# Side-chain replacements at the interface of a nanobody and a clostridial metallo-endopeptidase

The target, an ImmA/IrrE family metallo-endopeptidase from Clostridium or possibly one domain of it, has the sequence: MNNADVYNNIEDFKKRMKKEFVNINVENGIEIIKALRSKDNILVLEFPNKIGISGITQIKKDRNKDYICIYVNTNEPIGRRNFSFLHEIYHVFYEKSNRGYSLKRYFKTDDIEKRAEIFASNILIPRDKLLIELKRHGCKKGKAITMDKIFKLQIKFKASFQAIACSIESLNKDSRYNERYQKYIPNIEANIRRYYQKWDDLEEKTLFDNKNNNLNSIKPEYIFPEKFKEDIYKNFKCGRISKNDILSIYDFFGEELK

The starting binder is a nanobody (VHH) with the sequence: QLQLVESGGGLVQAGGSMRLSCAASGFIEKFVLGWHRQAPGKQRELVAKILVVFTLVDDSVKGRFTISRDNTKNTVYLQMNSLKVEDTAVYYCAAFDFVSYYLSLYWGQGTQVTVSS

The two are predicted to dock like this:
Amino acid sequence: MNNADVYNNIEDFKKRMKKEFVNINVENGIEIIKALRSKDNILVLEFPNKIGISGITQIKKDRNKDYICIYVNTNEPIGRRNFSFLHEIYHVFYEKSNRGYSLKRYFKTDDIEKRAEIFASNILIPRDKLLIELKRHGCKKGKAITMDKIFKLQIKFKASFQAIACSIESLNKDSRYNERYQKYIPNIEANIRRYYQKWDDLEEKTLFDNKNNNLNSIKPEYIFPEKFKEDIYKNFKCGRISKNDILSIYDFFGEELK
Amino acid sequence: QLQLVESGGGLVQAGGSMRLSCAASGFIEKFVLGWHRQAPGKQRELVAKILVVFTLVDDSVKGRFTISRDNTKNTVYLQMNSLKVEDTAVYYCAAFDFVSYYLSLYWGQGTQVTVSS
Repeated sequence: MNNADVYNNIEDFKKRMKKEFVNINVENGIEIIKALRSKDNILVLEFPNKIGISGITQIKKDRNKDYICIYVNTNEPIGRRNFSFLHEIYHVFYEKSNRGYSLKRYFKTDDIEKRAEIFASNILIPRDKLLIELKRHGCKKGKAITMDKIFKLQIKFKASFQAIACSIESLNKDSRYNERYQKYIPNIEANIRRYYQKWDDLEEKTLFDNKNNNLNSIKPEYIFPEKFKEDIYKNFKCGRISKNDILSIYDFFGEELK
Repeated sequence: QLQLVESGGGLVQAGGSMRLSCAASGFIEKFVLGWHRQAPGKQRELVAKILVVFTLVDDSVKGRFTISRDNTKNTVYLQMNSLKVEDTAVYYCAAFDFVSYYLSLYWGQGTQVTVSS
């Protein structure tokens, strides 16, 4: 599978979402994320790690149904969590990860992870919506986008700085847009090169002093959603686990579940 | 159904070292794996857990105990150094299946560790 195939997967995914969810707006990445998080066969666990794993996907087949658990690292910017979730959704639907986990940096690693990145950014930050916002903010081809405009885009799409930057760069390279649309696509590479040598440093050093935007903040926290507790209780009521099993599960996770 | 068998326990002098092993009956790479212990008259408590390469070690044993795994051997390890009398307990290997349909925790039968002064 090559990188061009991922755009077919994006369109296929939008068709699947329309078929599965009544009246869903597939051009709204947040609405897609909320819909997927509500499914009874998808569990999302969010807690920190310091070794640079952004996400993990676990799938188990039972009785002709897939049961999915997605891990998202909370030791990364808050705005990255939506991107990381959609990145793992690509592994659920289209291509299994070679490593069994996803790293913070995707630029030089492997083609499956690169395709997952393209998928996540196009679902979270739809190209046509991004172009509308670039035009609205007065962005021009050949001019560097200001940091203030990047922050506004982050808030609009509930995305990290890296996700916005990658989406703009992807638009610059997309031959499917004619020159009329390309006139609003600014340069972002000069700003990145000017202030940072590495993508991961960009989110840590200069962007975290925006008092009205916490999407670049790192807040390591344990988020075990109410659905996690509900699924434990459901399994107890169905007889799959005992009350002692419930106590053992809570003991296994310890204070993280308090 | 995953089965877990611990080994490596026994008697050791305070300040000594010991390595526990836990052999699994199936592939362990998709589980959260952990070690717990139960001292006489006390409740079972978490000692360490591992998800992929991420580890968490309880503060009481931090710097002394290390959890690791070998997916090719389906084995989980607990390396225990600088042992104290307070570390005397039955040590249990655990594997947690976090797929929503199961949400199950599998336990081994335990191995006794006794630390003498």

Residues are numbered sequentially along each chain, without an antibody numbering scheme. The site on the target has a helical part, including F228, D231, N235, I249, F252 and F253, and a part made of strands, including L45, F47, I56, K60, C69 and Y71. Target loops add N49, I51 and I53. The nanobody's CDR3 spans helices and strands, CDR2 lies mainly against strands and loops, and CDR1 and the framework make further contacts.

All structures and binding effects described here are computed, and none is measured. Each design is made from, and compared with, the best one so far, called the incumbent.

## F98S

The first design puts serine in place of F98, a CDR3 residue that rests against target L45 and C69. With this replacement, the nanobody is predicted to bind less strongly, and the starting design remains the incumbent. The variant cannot be placed reliably on the target, so its contacts are unknown. A small polar side chain probably cannot cover the nonpolar surface that the ring occupies.

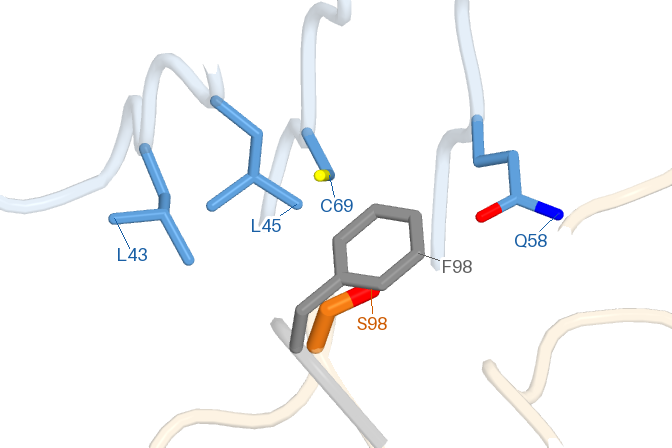
F98S is shown with the old side chain in gray, the new one in orange, and target L43, L45, Q58 and C69 in blue. In every panel, a dashed line is a polar contact in that particular model; the text goes by what most predictions agree on, which may be fewer bonds.

## L51H/V53L

In CDR2, binder L51 touches target F47 and I56, while binder V53 touches target I51 and I53. If L51H/V53L were made, binding would be expected to suffer, so neither replacement is kept. The model offers no trustworthy arrangement of this complex. Histidine may be too polar for these neighbors, or leucine too bulky, but the effects cannot be separated.

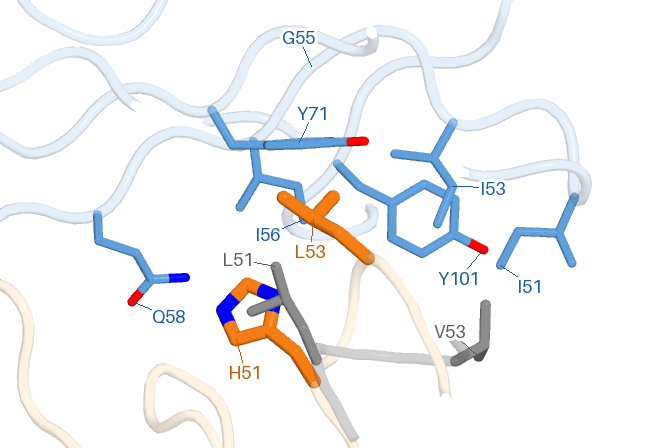
L51H/V53L is laid onto the earlier design's pose, beside target I51, I53, I56, Y71 and Y101.

## F54I

Isoleucine next replaces F54, a CDR2 residue that lies against target loop residues N49 and I51. Relative to the incumbent, F54I greatly strengthens the predicted association, and this design becomes the incumbent.

Binder I54 keeps the contact with target N49, leaves target I51 and reaches target I53, I56 and Y71. A compact, branched side chain seems to settle between loop and strands more readily than a ring. Shifts elsewhere may contribute: binder K30 and F31 meet target K60, and binder L46 gains a backbone hydrogen bond to target D251, although binder F96 loses target I249.

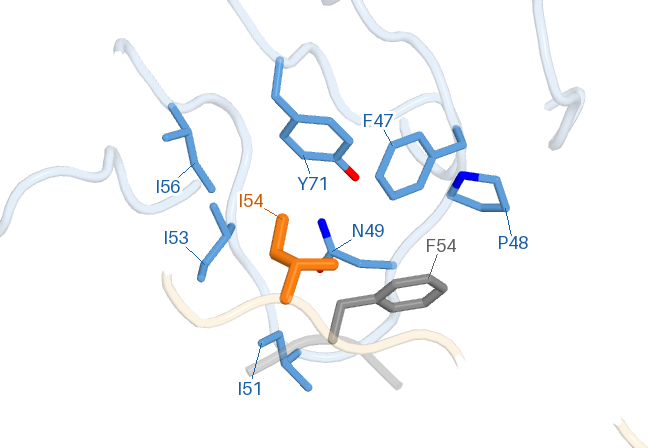
F54I is shown among target F47, N49, I51, I53, I56 and Y71.

## V32Y/Y101R

This design alters CDR1 and CDR3 together. In the incumbent, binder V32 leans on target F252, and binder Y101 only grazes target N235. In terms of modelled binding, the V32Y/Y101R variant is improved, and both replacements are carried forward.

Binder Y32 contacts target F252 and F253 and donates a hydrogen bond to the F252 backbone. Binder R101 forms a salt bridge with target D231, lies along target Y67 and K227, and hydrogen-bonds to the backbone of target D40, while its own backbone bonds to target N235. Wider aromatic contact and charge pairing are both plausible causes, and this design does not tell them apart.

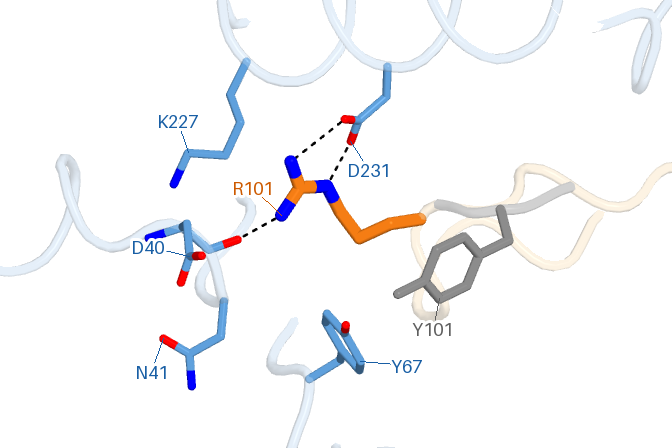
Y101R is shown with the old binder laid onto the new pose, near target D40, N41, Y67, K227 and D231.

## K30N

K30 in CDR1 touches target Q58 and I59 and hydrogen-bonds to the I59 backbone. When K30N is evaluated for its effect on binding, the prediction is about neutral, and the incumbent keeps its lysine.

The shorter asparagine scarcely reaches either target residue. Binder E29 and L46 gain backbone hydrogen bonds to target Q58 and D251, respectively, while binder Y32 loses its bond to target F252. Either these changes offset one another or the lysine contributes little.

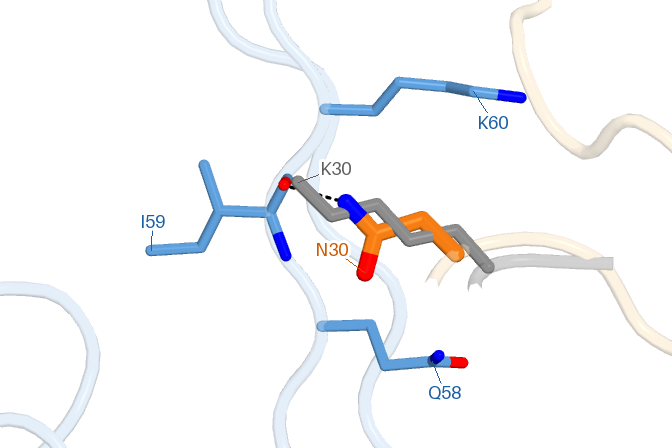
K30N is shown beside target Q58, I59 and K60.

## K49Y

K49 in CDR2 rests on target F252 and hydrogen-bonds to the backbone of target D251 and F252. The computed effect of K49Y on binding is strongly unfavorable, and lysine stays. No dependable structure emerges for the variant. Lysine's flexible chain and charged amine suit the backbone carbonyls near a helix end, and a rigid tyrosine probably cannot reproduce that geometry.

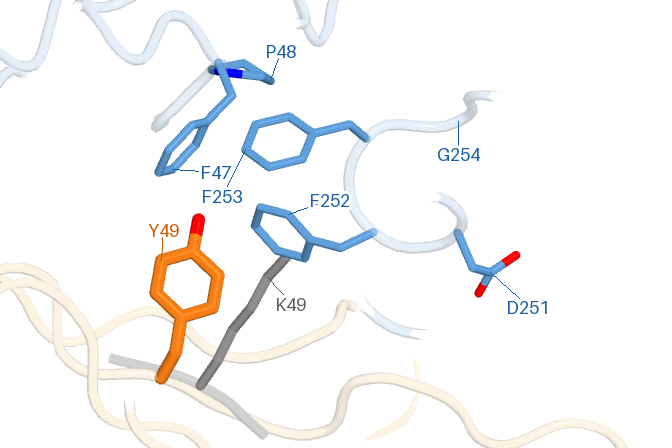
K49Y is shown with target F47, D251, F252, F253 and G254.

## F96L

F96 in CDR3 sits against the target's helical residues I249, F252 and F253. If the nanobody carries F96L, it is predicted to bind more strongly, and this design takes over as the incumbent.

Leucine touches the same target residues, so the local contacts do not explain the gain, though a smaller hydrophobic group may fit with less strain. Elsewhere, binder Y102 gains a backbone hydrogen bond to target N235, and binder D97 loses its packing against target K60.

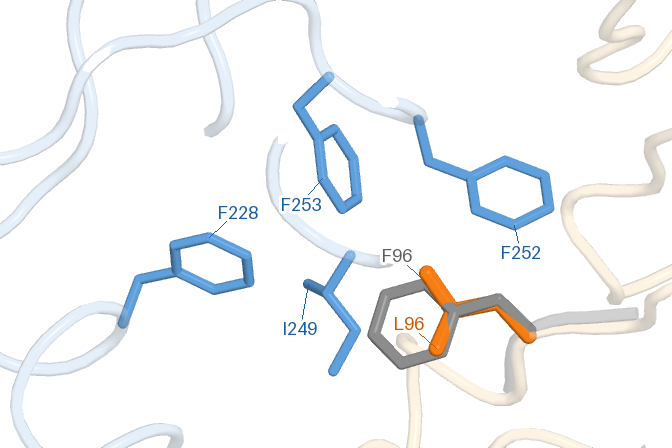
F96L is shown among target F228, I249, F252 and F253.

## L105E

Further along CDR3, L105 contacts target D245 and I249. Were L105E made, predicted binding would be severely compromised, so the incumbent stands. The variant's position on the target is uncertain. A likely explanation is that glutamate both removes a nonpolar partner for target I249 and brings a negative charge close to target D245.

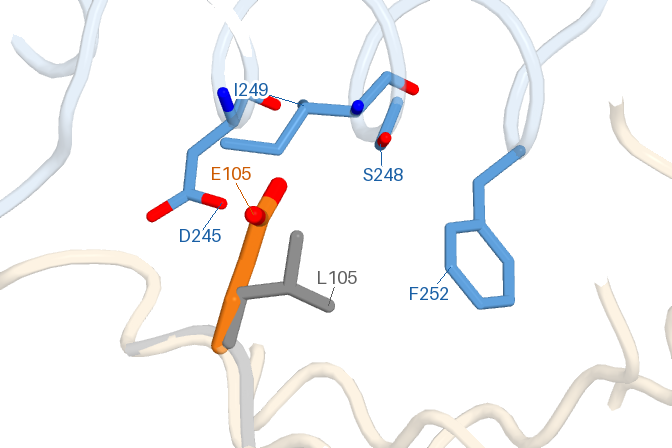
L105E is laid onto the earlier design's pose, next to target D245, S248, I249 and F252.

## I54W/L103Q

In the incumbent, binder I54 touches target N49, I56 and Y71, and L103 in CDR3 touches target F228, D231 and I232. Relative to that design, I54W/L103Q weakens the modelled association and is set aside.

Binder W54 meets target F47, N49 and I51, much as the original phenylalanine does, which suggests again that rings sit less well here. Binder Q103 retains target F228 and hydrogen-bonds to target N235, but gives up target D231 and I232. Binder Y102 also loses its bond to target N235. Either replacement could be responsible.

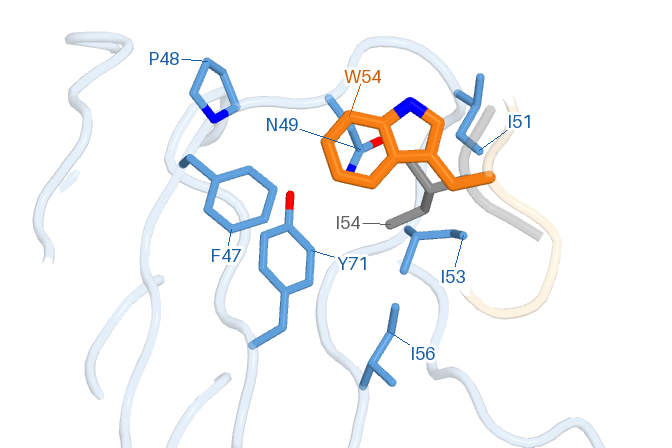
I54W is shown among target F47, N49, I51, I56 and Y71.

## Y32G

Y32G removes the CDR1 side chain that covers target F252 and F253 and bonds to the F252 backbone. In predicted binding, the variant is impaired, and tyrosine is retained. Glycine makes only glancing contact with target F252, and binder H36 loses its contact with that residue. The lost packing is the probable cause, perhaps compounded by a more flexible loop.

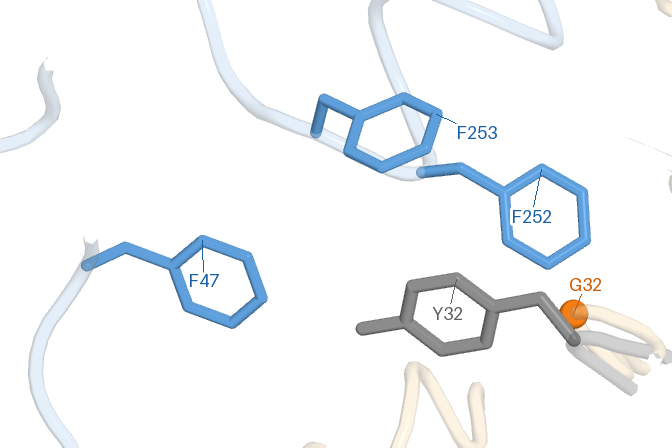
Y32G is shown with target F47, F252 and F253.

## V99I

V99 in CDR3 lies across target strand residues Q58, K60, Y67 and C69. Assessed for its effect on binding, V99I is computed to be roughly neutral, and valine stays. Isoleucine has the same partners, so there appears to be room for its extra carbon but little to gain from it.

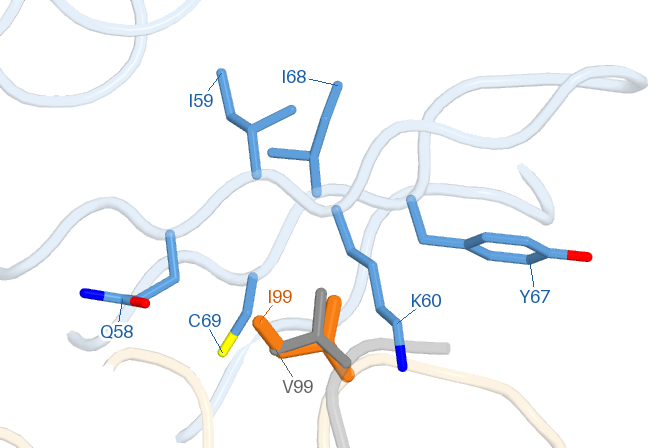
V99I is shown against target Q58, K60, Y67 and C69.

## Y32L/V99I

This design repeats V99I on the target's strands and puts leucine in place of binder Y32, the neighbor of target F252 and F253. The expected effect of Y32L/V99I on binding is unfavorable, and the incumbent is unchanged.

Binder I99 keeps valine's contacts, and since V99I alone is about neutral, Y32L is the likelier cause. Leucine still touches both target phenylalanines but has no ring or hydroxyl. Binder H36 also loses target F252, and binder K49 loses its bond to target D251. Because the K30N design lacks the tyrosine's hydrogen bond at no evident cost, the ring's size and shape may matter more than that bond.

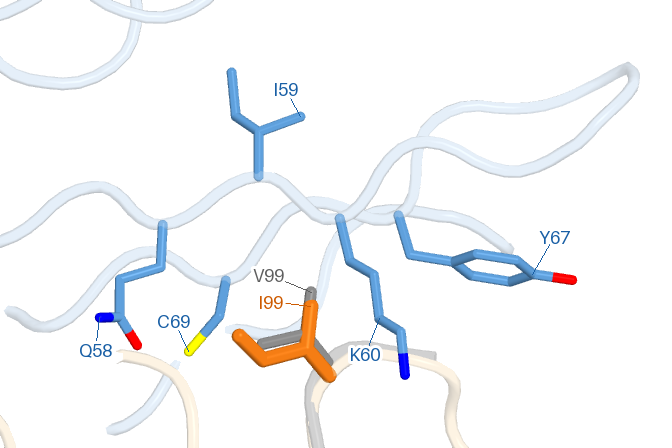
V99I, from the Y32L/V99I design, is shown with target Q58, I59, K60, Y67 and C69.

## A94R

At the base of CDR3, the small A94 abuts target F252. With A94R, the nanobody is predicted to bind far less strongly, so alanine remains. Arginine merely brushes target S248. Binder Y32 loses its hydrogen bond to target F252, and binder L46 and K49 lose their packing and hydrogen bond, respectively, with target D251. The long, charged side chain probably cannot fit and displaces the neighboring interface.

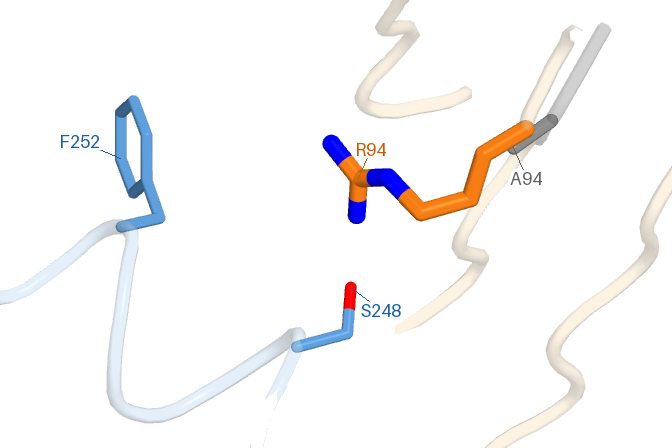
A94R is shown beside target S248 and F252.

## L33S/F98V

L33 in CDR1 has only marginal contact with target F252, whereas F98 in CDR3 nestles against target L45, C69 and F253. If L33S/F98V were made, binding would be expected to fall sharply, and neither replacement is adopted.

Binder S33 remains marginal, while binder V98 keeps target F253 but loses target L45 and C69. Together with F98S, this suggests that position 98 needs bulk. Serine at 33 could also disturb the nanobody's own core, so the loss cannot be assigned to F98V alone.

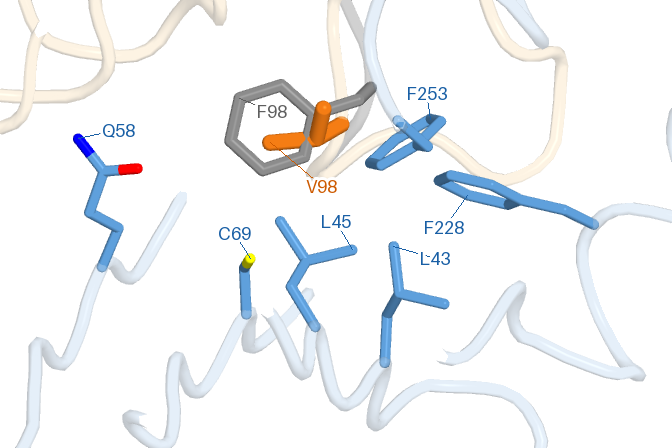
F98V is shown among target L43, L45, C69, F228 and F253.

## V32Y/F54I/F96L/Y101R

The best design overall carries these four replacements and is predicted to bind far better than the starting nanobody.

Its sequence is: QLQLVESGGGLVQAGGSMRLSCAASGFIEKFYLGWHRQAPGKQRELVAKILVVITLVDDSVKGRFTISRDNTKNTVYLQMNSLKVEDTAVYYCAALDFVSRYLSLYWGQGTQVTVSS

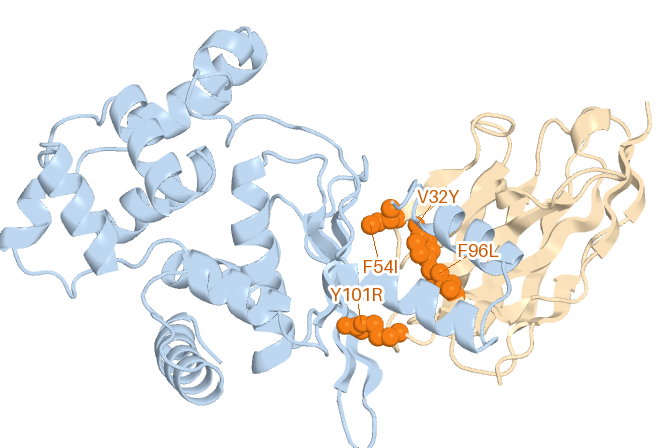
The whole final complex is shown with the target in pale blue, the binder in pale orange, and the side chains that differ from the start as orange spheres.

The predictions favor a binder that closely surrounds target F252 and F253, with tyrosine at binder position 32, lysine at 49 to bond to the backbone, a small residue at 94, and leucine in preference to phenylalanine at 96. Against the target's strands and loops, they favor a compact, branched hydrophobic residue at binder position 54 and a large one, phenylalanine, at 98. Leucine at binder position 105 suits the helix bearing target D245 and I249.

With less certainty, since they change only in pairs, binder positions 51, 53 and 103 appear suited to their aliphatic residues, and 101 to an arginine opposite target D231. Binder positions 30 and 99 tolerate asparagine and isoleucine, respectively. The predictions argue against rings at 49 or 54, a long charged residue at 94, an acid at 105, and smaller side chains at 32 or 98.